Scientist: The target is a bacterial DUF503 domain-containing protein, with the sequence MIVAIGTFEMHFPEVHSLKEKRQILRSLIDRVRAKFNASIAEVADNDLWQKGRVGVAMVANDRVFLEQMAQKIDDIMNDHSQAQILDSYWDYI

The starting minibinder is SEYREELKEKIKKLVQLSMDDQEPVLAAAIAVYNAVEDETIESVENALSKLDSAEESIADDPDKEEQKEIIAEMKALLEAMKKELEAQQ

Here is the predicted structure of the unmutated complex.
């Protein structure tokens, strides 16, 4: 049993309210949840308009499978015109 | 550090127990992982805050006793880690 943990440091340079940030995050979160058996949530900076840290967890018996899913999640998280990924990383424990 | 490996084992267990619909518990587990990796007072304080929220979210659930125990153990370890980090400033 392997746990994959992904962390995304995000910036929202054109956002001017917490509601706008949460709408962007909801869109990204919903897309990840629709395609993967993954838990995803904002894990820090929840009250900031232009910053957020998003965490992802997945569990499987095959690390190569998890690495492939992580790549696909990376692609989704990078696919929003109003969001920027400042840093991202994955670990497998 | 002596806290790192113990916390990682608890993170793994908590994630495994919580995958289906316990968002506050999963957010706390990931925040604890981030604190283990970042080793900053700010990240530890965020993790402690998320653990408090997780504990509240399952407080009345008798089927979550194992998760409650793990959360309490993580809080104790993070408080010790915070004290050590403060001593290094």
């Amino acid at each position: 049993m392997i746990v994959a943990i992904g962390t995304f440091e995000m910036h929202f340079p054109e956002v001017h309210s917490l509601k706008e940030k949460r709408q962007i995050l909801r869109s990204l979160i919903d897309r990840v949840r629709a395609k993967f058996n993954a838990s995803i949530a904002e894990v820090a900076d929840n009250d900031l308009w232009q910053k957020g840290r998003v965490g992802v967890a997945m569990v499987a018996n095959d690390r190569v499978f998890l690495e492939q899913m992580a790549q696909k999640i990376d692609d989704i998280m990078n696919d929003h015109s109003q969001a920027q990924i400042l840093d991202s990383y994955w670990d497998y424990i | 550090s002596e806290y790192r490996e113990e916390l990682k084992e608890k993170i793994k267990k908590l994630v495994q127990l919580s995958m289906d619909d316990q968002e506050p518990v999963l957010a706390a587990a990931i925040a604890v992982y981030n604190a283990v990796e970042d080793e900053t007072i700010e990240s530890v304080e965020n993790a402690l805050s998320k653990l408090d929220s997780a504990e509240e979210s399952i407080a009345d659930d008798p089927d979550k006793e194992e998760q409650k125990e793990i959360i309490a153990e993580m809080k104790a370890l993070l408080e010790a880690m915070k004290k050590e980090l403060e001593a290094q400033q």

All structures and binding outcomes here are computed predictions, not laboratory measurements.

The first trial is M19E. This binder loop methionine touches target S39, A57 and V59, and its backbone hydrogen-bonds to S39. What happens?

Colleague: Predicted binding is about the same, so the starting design remains the running best. Glutamate makes no lasting target contact, suggesting that methionine contributes little.

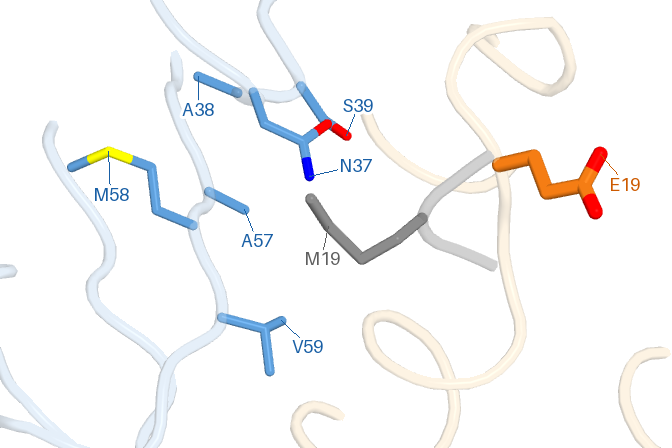
M19E near target S39, A57 and V59, with the old side chain gray, the new one orange and target residues blue. The close-ups each come from a single predicted structure, whose polar contacts are dashed; some don't hold up in repeat predictions, and the text doesn't count them.

Scientist: Next come Q16W, N46L and K50W. Binder Q16 touches target M1; binder N46 hydrogen-bonds to target V43's backbone and touches A44; binder K50 meets V43 and hydrogen-bonds to the target's own N46.

Colleague: Together they give a predicted loss. W16 touches target M1 and V59, and W50 bonds to V43's backbone, but L46 only grazes the surface and binder N34 loses its bond to target T7. The lost polar contacts may outweigh the additions.

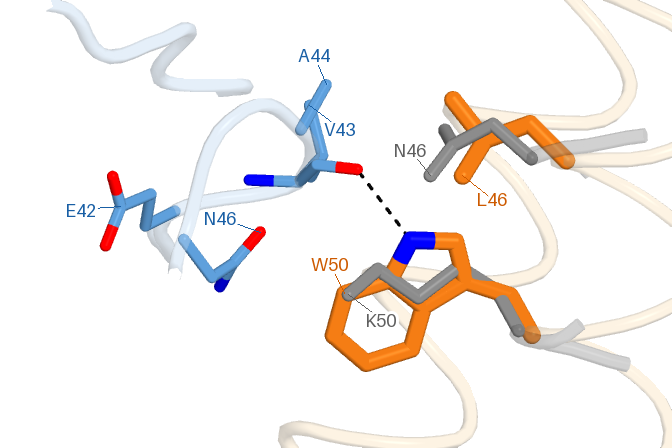
K50W and N46L beside target V43, A44 and N46.

Scientist: What about N34L? This asparagine in the binder's second helix hydrogen-bonds to target T7 and rests against R53.

Colleague: It scores above the start and becomes the running best. Leucine touches both residues without the hydrogen bond, perhaps because a nonpolar side chain is easier to bury against these strands.

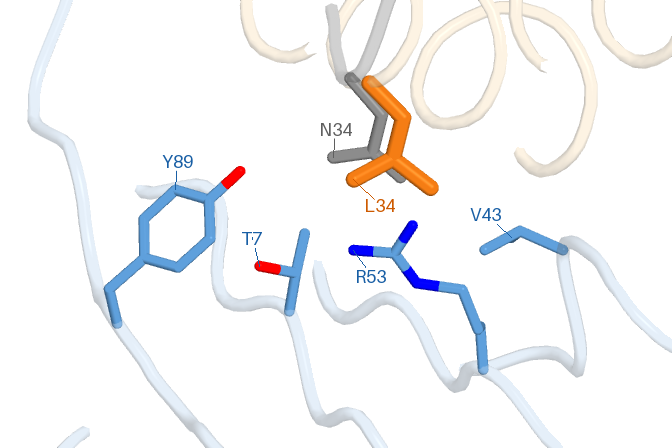
N34L beside target T7 and R53.

Scientist: Now E23I, Y33T and L34W. Binder E23 forms a salt bridge with target R33 and touches A41, Y33 contacts target I5 and hydrogen-bonds to D91, and L34 meets target T7 and R53.

Colleague: That is a large predicted loss. I23 and T33 keep their neighbors but lose their polar bonds, and W34 has no stable contact. Binder D21 takes over the salt bridge, apparently without compensating. No single substitution can be blamed.

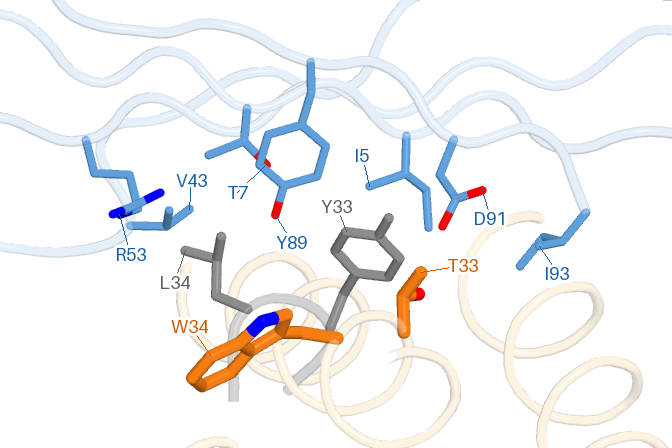
Y33T and L34W near target I5, T7, R53 and D91.

Scientist: And K12W, in the first helix? The lysine hydrogen-bonds to the backbones of target M1 and I93, and touches V3 and I93.

Colleague: It is computed to be unfavorable, so K12 stays. Tryptophan keeps everything except the I93 hydrogen bond. A flexible, positive side chain may better suit this spot by the end of the target chain.

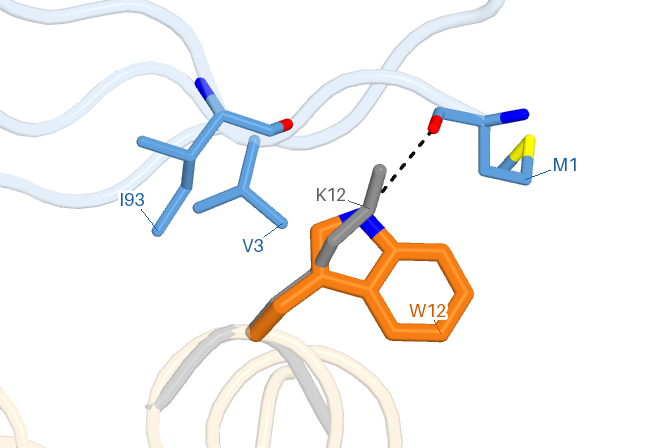
K12W beside target M1, V3 and I93.

Scientist: How does Y33H fare? The tyrosine lies against target I5 and D91, hydrogen-bonding to the latter.

Colleague: It brings a predicted gain and is carried forward. Histidine keeps those contacts and adds target Y89. Binder E37 also reaches Y89, and I11 meets target I93, though L34 leaves target R53. The smaller ring may let the helices settle closer.

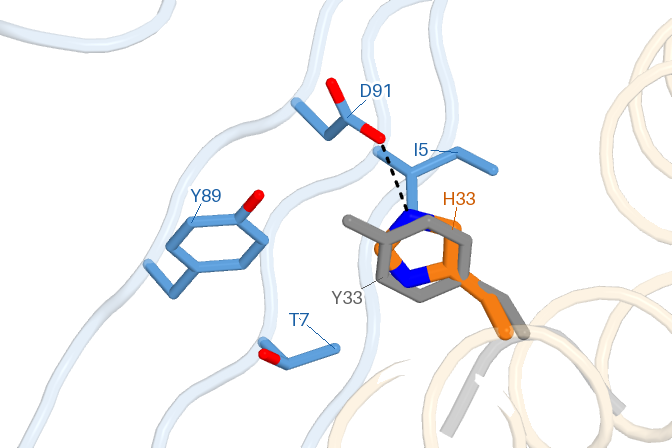
Y33H among target I5, Y89 and D91.

Scientist: Then A27T with D38E. Binder A27 only brushes target V43, while D38 forms a salt bridge with target R53.

Colleague: The pair is computed to be favorable, and both join the running best. T27 sits against V43 and E38 keeps the bridge, while binder E37 gains a hydrogen bond to target Y89. Fuller packing or the longer acid's reach could be responsible.

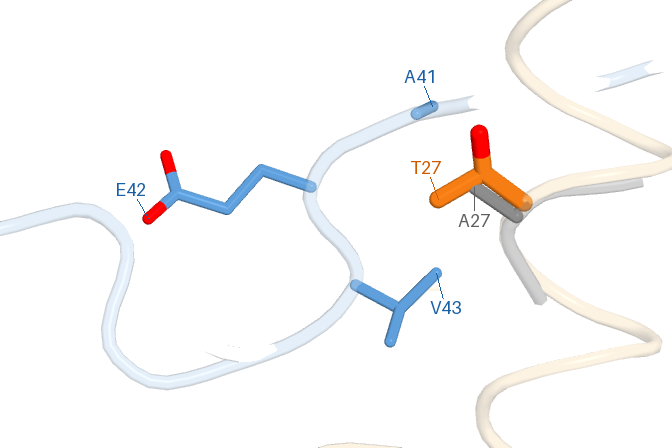
A27T near target A41, E42 and V43.

Scientist: What of I30F with E38D? Binder I30 nestles among target I5, V43, G55, V56 and A57, and E38 pairs with target R53.

Colleague: This scores below the running best. D38 keeps the bridge, while F30 leaves target I5 and reaches S39 and I40, and binder L26 loses S39. The ring may be too bulky, though the shorter acid could also matter.

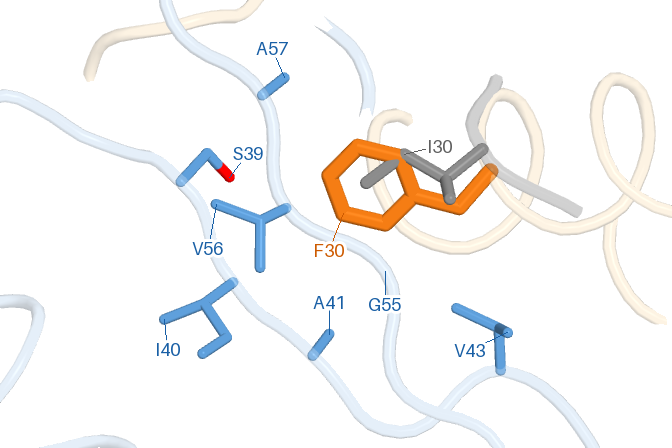
I30F among target S39, I40, V43, G55, V56 and A57.

Scientist: Next is K12L. The lysine currently touches target I93 and bonds to the M1 and I93 backbones.

Colleague: The result is a predicted loss. Leucine contacts target V3 and I93 but makes neither hydrogen bond. As with tryptophan, hydrophobic contact seems a poor exchange for the charged group.

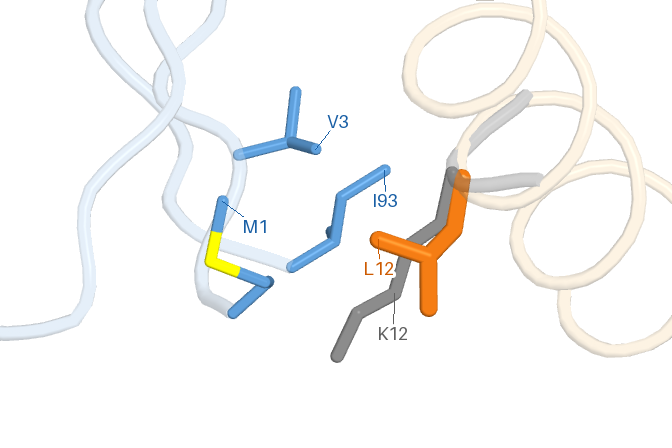
K12L beside target M1, V3 and I93.

Scientist: And M19F? In the running best, the methionine touches only target V59.

Colleague: It scores about level, so M19 stays. Phenylalanine spreads over target N37, A38, M58 and V59; the contacts don't explain why that brings no benefit.

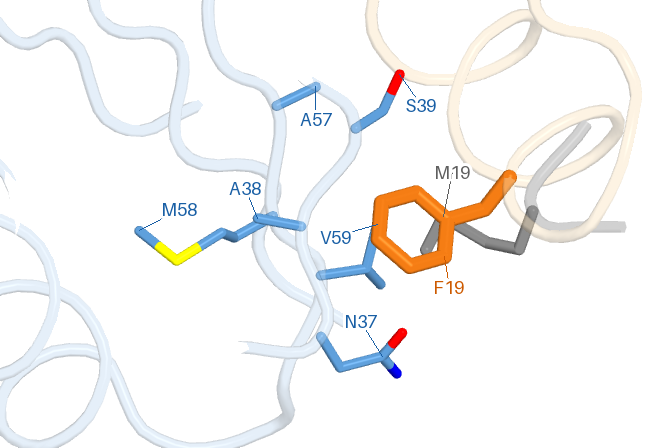
M19F near target N37, A38, M58 and V59.

Scientist: Now K8F, T27W and E38Q. Binder K8 and E38 form salt bridges with target D91 and R53, respectively, and T27 touches target V43.

Colleague: They score far below the running best. F8 meets target I93 and W27 meets target V43 and A44, but both bridges vanish. The binder shifts, also breaking its E23 bridge to target R33. Lost charge pairing and added bulk are both plausible causes.

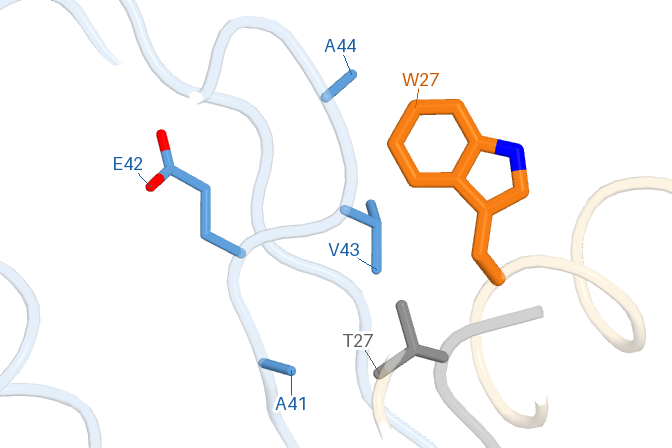
T27W beside target V43 and A44.

Scientist: What does E37R do? The glutamate touches and hydrogen-bonds to target Y89, but sits near the similarly charged target D91.

Colleague: Predicted binding hardly changes, and E37 is retained. Arginine still touches Y89, without the hydrogen bond. Relief from repulsion may offset that loss.

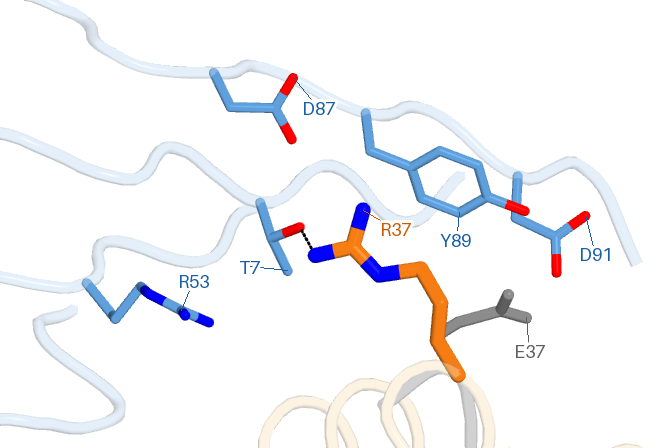
E37R near target Y89 and D91.

Scientist: Consider M19F with K50Y. Binder M19 touches target V59, while K50 contacts target V43 and hydrogen-bonds to target N46.

Colleague: The pair is computed to be roughly neutral, and neither is kept. F19 again spreads out, and Y50 preserves lysine's contacts while bonding to target E42's backbone. Losses elsewhere, including binder T27's contact with V43, may cancel these additions.

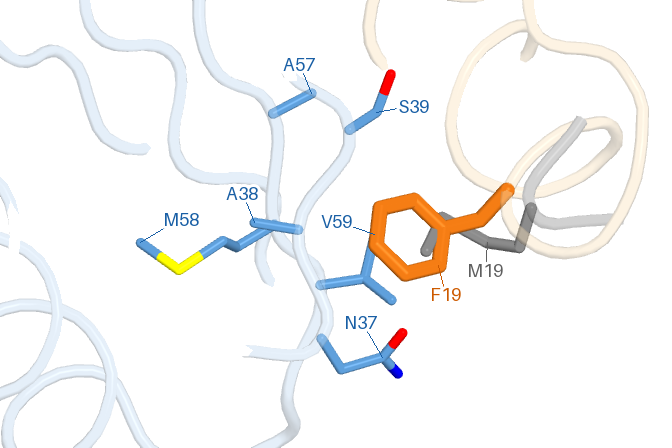
M19F beside target N37, A38, M58 and V59.

Scientist: Then M19I, H33R and N46Y. Binder M19 meets target V59; H33 touches target I5 and Y89 and bonds to D91; binder N46 bonds to target V43's backbone and touches A44.

Colleague: They are computed to be strongly unfavorable. I19 meets target A57, and Y46 keeps the backbone bond. The new binder arginine pairs with D91, but binder K8 loses that partner, and positions 33 and 37 both leave Y89. Disrupting this network may be costly, though the substitutions aren't separated.

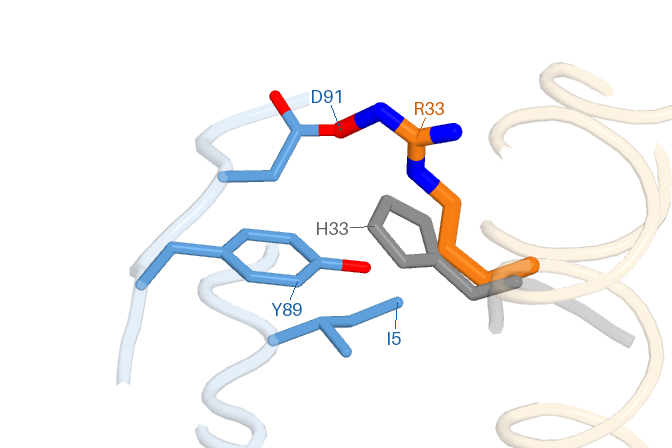
H33R among target I5, Y89 and D91.

Scientist: How about K12R, replacing the lysine that bonds to the target's M1 and I93 backbones?

Colleague: There is no clear predicted gain or loss, so lysine stays. Arginine touches target V3 and I93 without either bond. Leucine makes the same contacts yet scores below lysine, which suggests that positive charge matters more than those bonds.

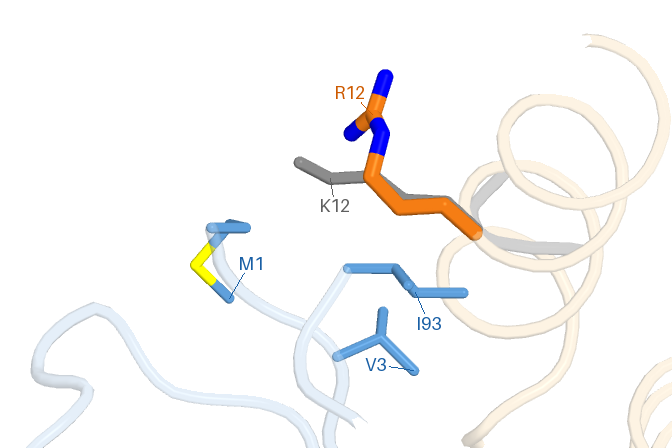
K12R beside target M1, V3 and I93.

Scientist: Next, H33A and K50M. Binder H33 contacts target I5, Y89 and D91, and K50 touches target V43 and bonds to target N46.

Colleague: A predicted loss follows. A33 merely skims I5, and M50 keeps V43 but loses the hydrogen bond. Removing either the ring or the lysine's polar tip could account for it.

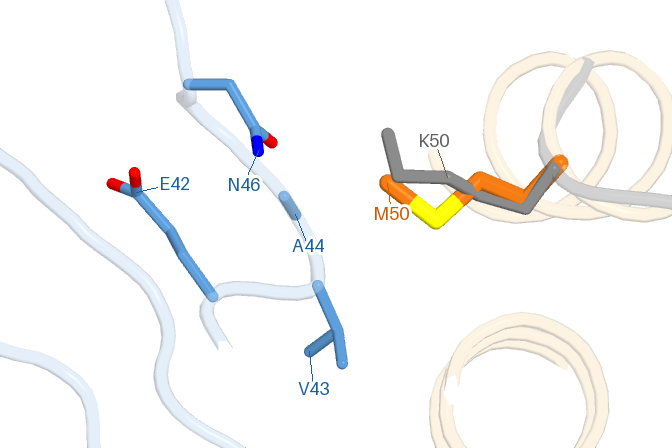
K50M near target V43 and N46.

Scientist: What about M19F, D20G and L26V? Binder M19 touches target V59, its loop neighbor D20 has no lasting contact, and L26 rests on target S39.

Colleague: This scores above the running best and replaces it. F19 covers target N37, A38, S39, M58 and V59, V26 keeps S39, and G20 makes no stable contact. Binder E23 trades its bridge to target R33 for a hydrogen bond to S39. Since M19F alone is neutral, glycine's flexibility or valine's smaller size may help seat the ring, or help independently.

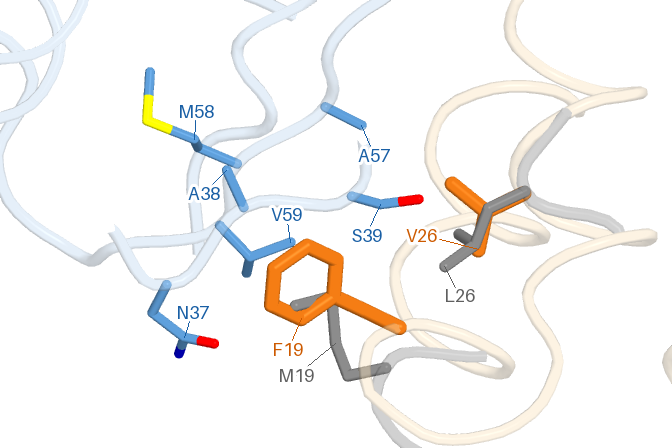
M19F and L26V near target N37, A38, S39, M58 and V59.

Scientist: Which design is best overall?

Colleague: The one carrying M19F, D20G, L26V, A27T, Y33H, N34L and D38E. It scores far above the start, with a confidently predicted interface: SEYREELKEKIKKLVQLSFGDQEPVVTAAIAVHLAVEEETIESVENALSKLDSAEESIADDPDKEEQKEIIAEMKALLEAMKKELEAQQ

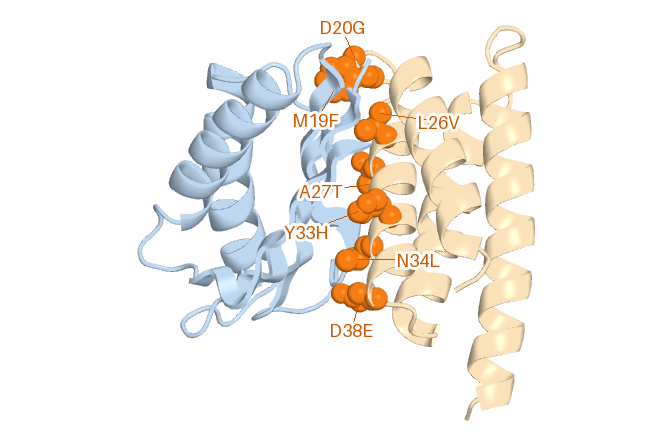
The final complex, with the target pale blue, the binder pale orange and side chains that differ from the start as orange spheres.

Scientist: What does this target want from a binder?

Colleague: The predictions favor moderately sized nonpolar side chains against the target's strands: binder I30 over target I5, V43 and G55 to A57, V15 against target V3, and leucine at 34. Binder F19 is favored only in company with G20 and V26, and T27 is supported together with E38.

Around that center, they favor histidine at 33 beside target Y89 and D91, a positive side chain at 12, salt bridges from binder K8 to target D91 and binder E38 to target R53, and hydrogen-bonding groups at binder 46 and 50. They argue against hydrophobic replacements at 12. Large aromatics at 27, 30 or 34 and stripping away the polar rim also look best avoided, though that evidence comes from combined substitutions.